Engineer: The target is the lysozyme inhibitor LprI N-terminal domain-containing protein from Enterobacteriaceae.

Target sequence: MKKWLFCLVGVIFSCSVLAQTEEQAQKELKRYQDMKPLAEQMLRESGKLYYAMPEAASQYQQGNIEEWKNIKKGLKQLDEQASKLGDDPLDPVYGSCIKMKNQLQDYWSNVIRDDRQFLERSRNQFKEYRMDCFDSFVFGKEQIESRKGLVILDLTK

Starting nanobody, numbered sequentially: QVQLQESGGGLVQPGGSLRLSCAASGSTDNILYMGWYRQAPGKQREQVATITHRGTTYYADSVKGRFTISRDNAKNTVYLQMNSLKPEDTAVYYCNARYFEGDDPGVNSWGQGTQVTVSS

In silico complex, binder last:
């Protein structure tokens, strides 16, 4: 290992890194367990909204705004749930759930505009982040454990 | 609906190798993860290896370093390469897929199982 890479990866703090990694893993695990029901709720509600959006938009184009109002209410509820998770798409535990929510909002905007190009991209991104969000709360313990002490070694290979 | 077909089981000596295959068909675009479980006589079914749609892998401690799960996306097929087999690996191995059906993320499909026997 070169001196420069050693400093960048934080090897200077090797004893403190080990203590922080274990303490960080315990904090992440507690947060994972505490927030898991909220993330699961967000996942299920995002799916329900997604499947309701095409009909809501069709009704809106015909002058019936009741389903559009229901979509707006649901998206506002998702924003409130995301705020409780920390609303950070780079969050190492639940960031993909935030990305899922953001892409659902983009998809809704594109559904309303009937813009097929942006519609397909936002749909595909929502589907991918929805799967990632599911993985985070199902495999979150394993993901947290796999980052403990091994992430630095993977970077050196 | 997702249907699963396993193959590749058999009889092998201790220290030997086998490769299991599991082909998925049907509504495969919504698969969240696929993996392998095993069940020895008189025991509960236990997770062996899992691979997610992003390609992240998880292994039971008892097989880590000896077994490798992999996926061929073009064929919708997962493989379990089993090396350094031990008599305690003897079990029926089941392929599993978990997938979205509509807004429901909790749907599972199981294969019929394939017997792996590690014996002198």

Analyst: Every structure and binding effect here is a computer prediction, not a measurement.

Engineer: What does Y33F do in the binder's CDR1?

Analyst: Y33 rests against target F134 and F139. The swap is predicted to impair binding. Phenylalanine keeps both contacts and adds target V138, so the contacts don't explain the loss.

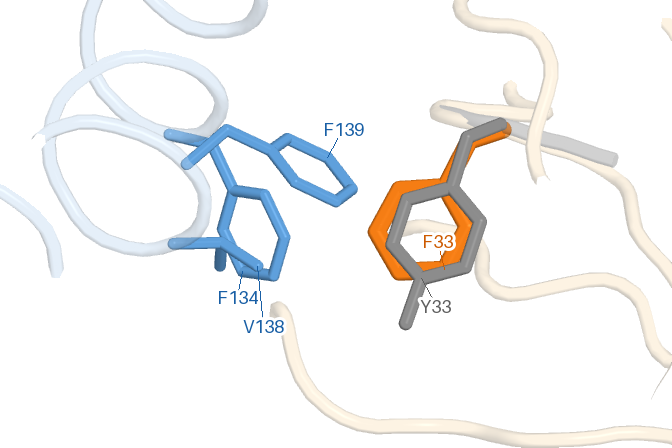
Y33F by target F134, V138 and F139, with the old side chain gray, the new one orange and target residues blue. These views use one predicted model apiece and draw its polar contacts as dashes; the text follows the consensus of the predictions, so the two can differ.

Engineer: And D103Y, in CDR3?

Analyst: D103 lies against target G47 and K48. This mutant is predicted to be neutral. Tyrosine keeps those contacts and gains a backbone hydrogen bond to target R130, which suggests that the ring itself adds little.

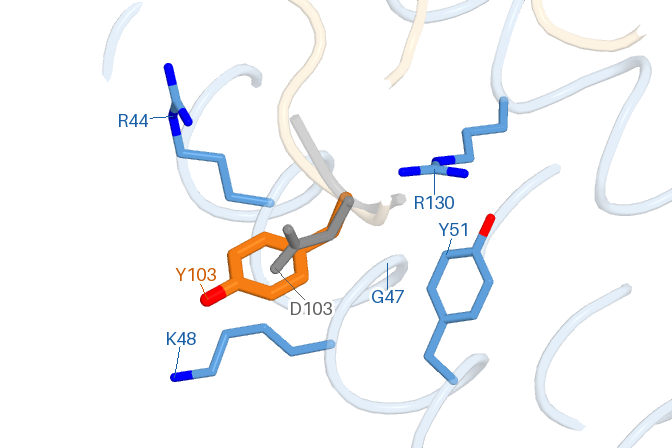
D103Y among target R44, G47, K48, Y51 and R130.

Engineer: What about Y58L, in CDR2?

Analyst: Y58 touches target F139 and E142. Leucine is predicted to be deleterious. It retains only F139, probably because it is too short to span both.

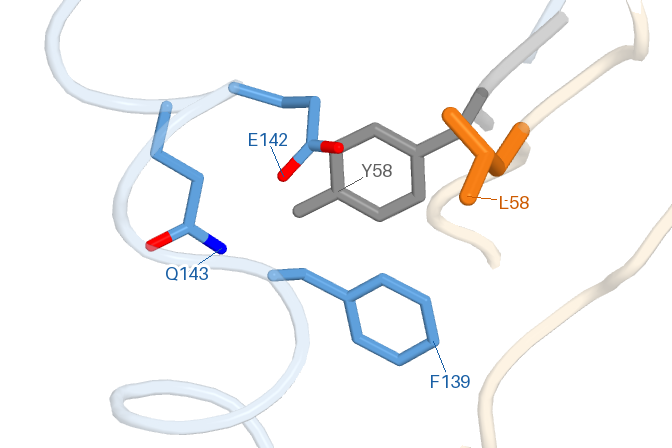
Y58L beside target F139, E142 and Q143.

Engineer: And Y58F?

Analyst: This removes just the hydroxyl from the ring that meets target F139 and E142. Binding is predicted to be impaired. Phenylalanine leaves both for target L153, so the hydroxyl may help hold the original arrangement.

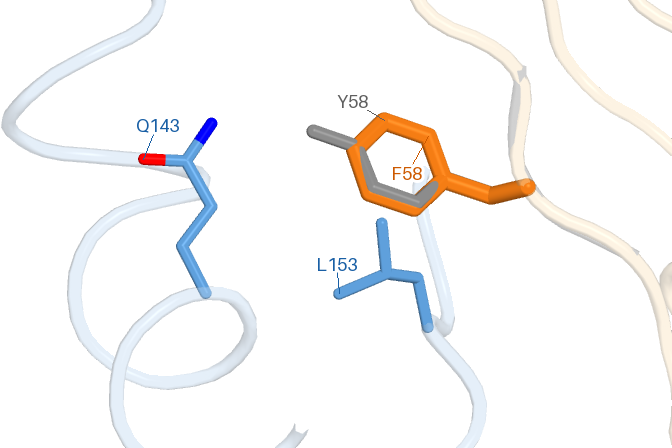
Y58F with target Q143 and L153, the old binder laid onto the new pose.

Engineer: What happens with Y33F/D103Y?

Analyst: In the parent sequence, Y33 touches target F134 and F139, and D103 touches target G47 and K48. The pair is predicted to be neutral. F33 adds target V138, while Y103 adds target Y51 and a backbone hydrogen bond to R130. D103Y seems to offset the cost of Y33F, but neither is kept.

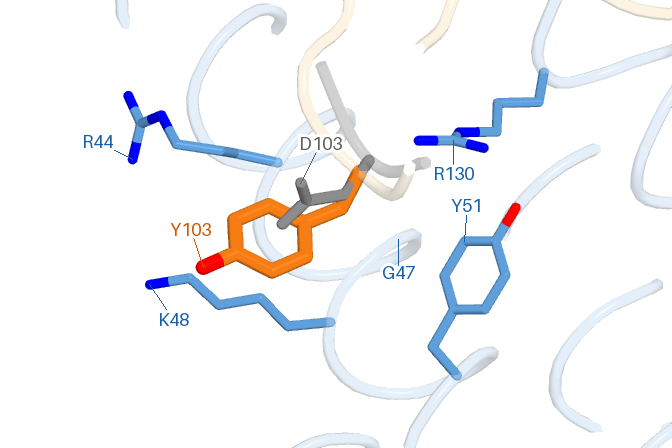
D103Y in the double mutant, with target R44, G47, K48, Y51 and R130.

Engineer: How does H53P fare in CDR2?

Analyst: H53 contacts target M131 and hydrogen-bonds to D132. Proline is predicted to be strongly deleterious, and the complex can't be modelled reliably. It cannot donate that hydrogen bond and may also distort the loop.

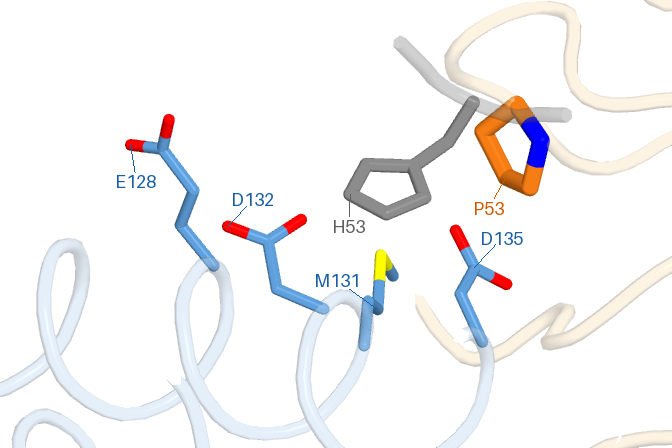
H53P near target E128, M131, D132 and D135.

Engineer: What about Y58N/D103N?

Analyst: Y58 spans target F139 and E142, and D103 meets target G47 and K48. Together the swaps are predicted to improve binding, and this mutant becomes the parent sequence. N58 keeps only F139. N103 touches target G47 and Y51 and hydrogen-bonds to R130 and the backbone of R44. An amide can both donate and accept hydrogen bonds, which may suit this spot, though this mutant alone can't separate the two swaps.

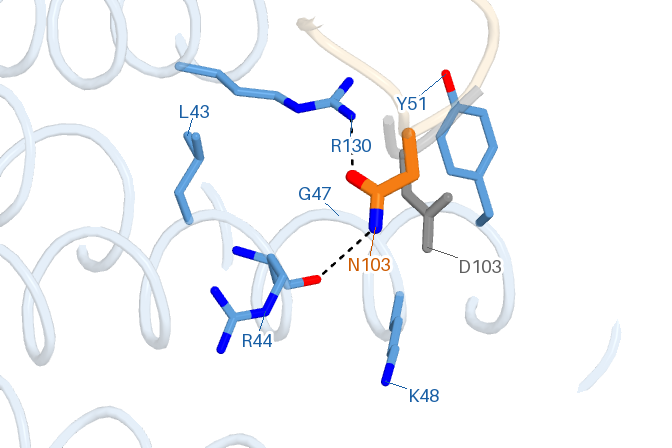
D103N among target L43, R44, G47, K48, Y51 and R130.

Engineer: And R54Y/F100Y?

Analyst: R54 in CDR2 forms a salt bridge with target D132, and F100 in CDR3 lies on target R130 and M131. The pair is predicted to impair binding severely, leaving no dependable pose. Losing the charge pairing is a plausible cause, but the added hydroxyl at 100 could also contribute.

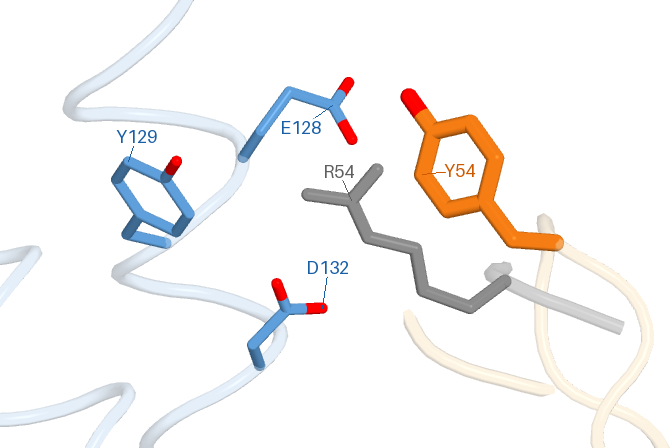
R54Y with target E128, Y129 and D132, the mutant laid onto the earlier design's pose.

Engineer: What does L32W/F100E do?

Analyst: L32 in CDR1 touches target M131 and F134, and F100 touches target R130 and M131. The prediction is strongly deleterious, with the binder's placement uncertain. Tryptophan may crowd this hydrophobic patch, glutamate may bury a charge in it, or both.

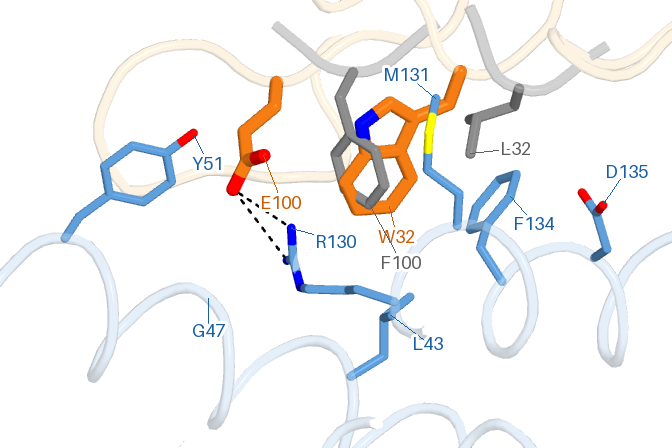
L32W/F100E with target residues including R130, M131 and F134.

Engineer: How about T52S/R98N?

Analyst: T52 in CDR2 meets target D135 and F139, while R98 in CDR3 leans on target F134. Binding is predicted to be greatly impaired, and no trustworthy pose emerges. Both side chains shrink, so either could lose its packing against a target ring.

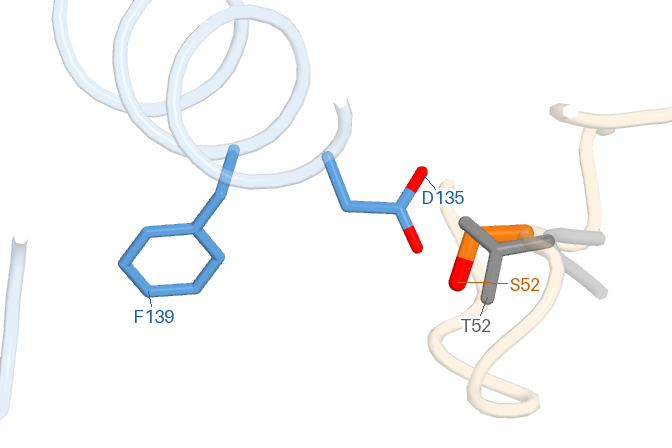
T52S beside target D135 and F139.

Engineer: And I31N/P105N?

Analyst: I31 in CDR1 only grazes target M131, and P105 in CDR3 sits on target F134. This mutant is predicted to be highly deleterious, with no reliable contacts to read. Two nonpolar residues turn polar, and removing proline may loosen CDR3, but neither swap can be singled out.

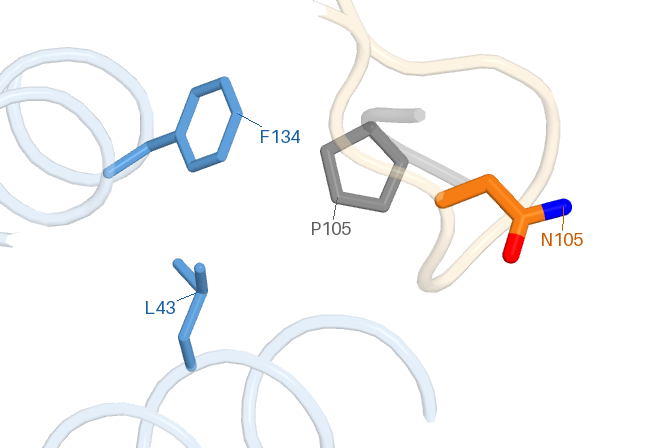
P105N near target L43 and F134.

Engineer: What happens with L32T/Y33W?

Analyst: L32 touches target M131 and F134, and in this parent sequence Y33 touches only target F139. The pair is predicted to impair binding. Those contacts all persist, and binder F100 even gains target F134, so the contacts offer no clear reason.

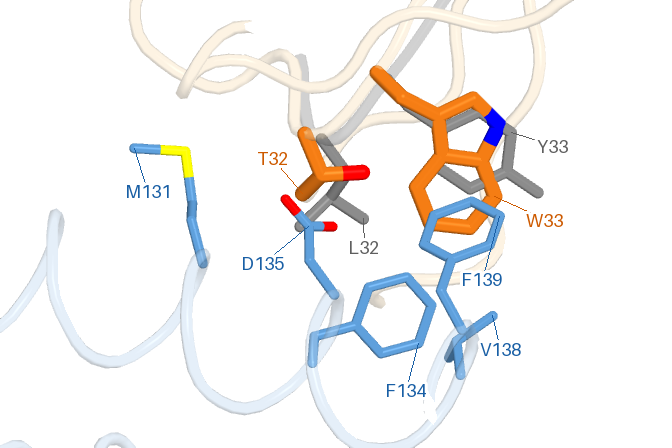
L32T/Y33W with target M131, F134, D135, V138 and F139.

Engineer: What about R98D?

Analyst: R98 lies against target F134. Reversing its charge is predicted to be strongly deleterious, and the pose becomes uncertain. Aspartate probably lacks the reach to cover that ring, and its charge may be unwelcome near the target's acidic residues.

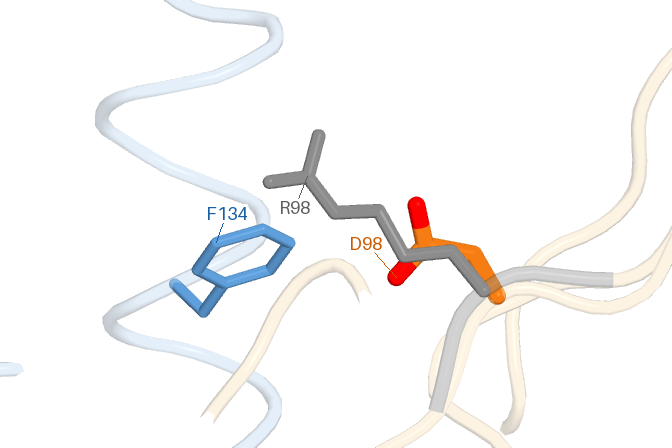
R98D beside target F134.

Engineer: And Y33K?

Analyst: Y33 rests on target F139. Lysine is predicted to impair binding sharply, with no convincing complex. A flexible, charged chain is likely a poor substitute for a ring on this nonpolar surface.

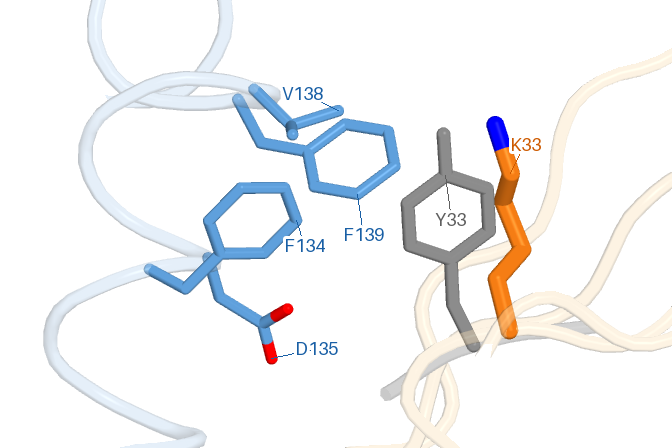
Y33K near target F134, D135, V138 and F139.

Engineer: How does N103S fare?

Analyst: N103 touches target G47 and Y51 and hydrogen-bonds to R130 and the R44 backbone. The swap is predicted to be highly deleterious. Serine touches target G47 and K48 but makes neither bond, and binder G102 loses its backbone hydrogen bond to target Y51. Serine seems too short to bridge the site.

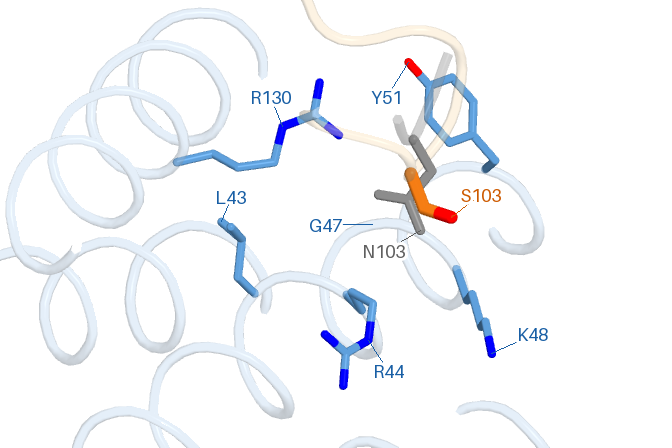
N103S among target L43, R44, G47, K48, Y51 and R130.

Engineer: What does I31M do?

Analyst: I31 makes only glancing contact with target M131. Methionine is predicted to impair binding greatly. It brushes M131 just as lightly, and binder D29 gains a salt bridge to target K127, so the contacts leave this result unexplained.

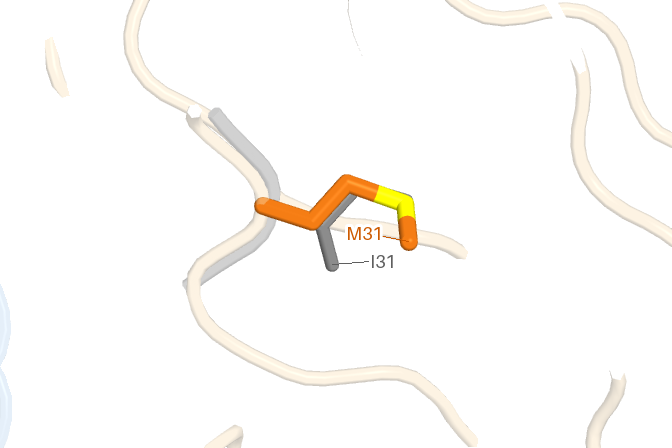
I31M, with no target residue close enough to be drawn.

Engineer: And N58Y?

Analyst: N58 touches only target F139. Restoring tyrosine is predicted to be beneficial, and the swap is kept. Y58 again spans target F139 and E142, although binder T52 loses target D135. A long ring with a polar tip seems to suit this mixed surface.

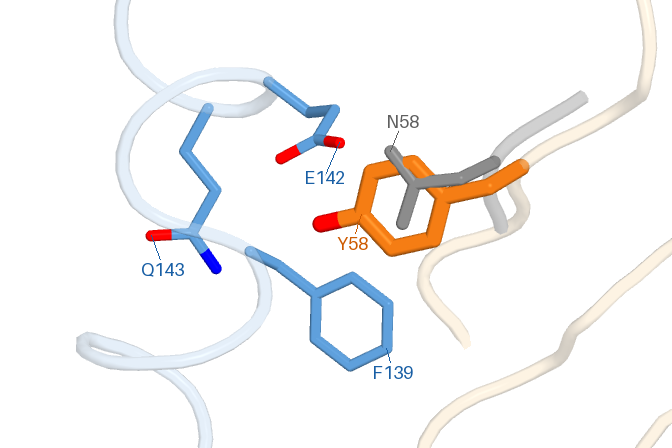
N58Y beside target F139, E142 and Q143.

Engineer: Which design is best overall?

Analyst: The predictions favor this one: QVQLQESGGGLVQPGGSLRLSCAASGSTDNILYMGWYRQAPGKQREQVATITHRGTTYYADSVKGRFTISRDNAKNTVYLQMNSLKPEDTAVYYCNARYFEGNDPGVNSWGQGTQVTVSS

It differs from the start only by D103N, so that swap accounts for a large predicted improvement in binding. The modelled interface is moderately confident.

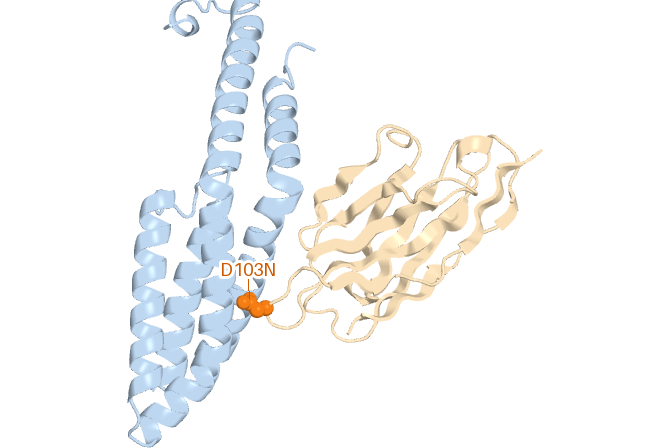
The whole final complex, target pale blue and binder pale orange, with the D103N side chain as orange spheres.

Engineer: What does this target want from a binder?

Analyst: The predictions favor asparagine at binder position 103, bridging target R130 and the R44 backbone; aspartate, tyrosine and serine all do less well. They also favor tyrosine at 58, where leucine, phenylalanine and asparagine each lose target E142, and tyrosine at 33.

The target's hydrophobic M131, F134, V138 and F139 are covered by binder L32, Y33, T50, T52, Y58, F100, P105 and the long chain of R98. Beside them, binder H53 and R54 supply hydrogen bonds and positive charge to the acidic patch of target E128 and D132.

The predictions argue against proline at binder position 53, aspartate at 98, lysine at 33 and, despite its slight contact, methionine at 31. Binder positions 32, 52, 54, 100 and 105 change only in deleterious pairs, so keeping them is prudent, though their individual needs remain unresolved.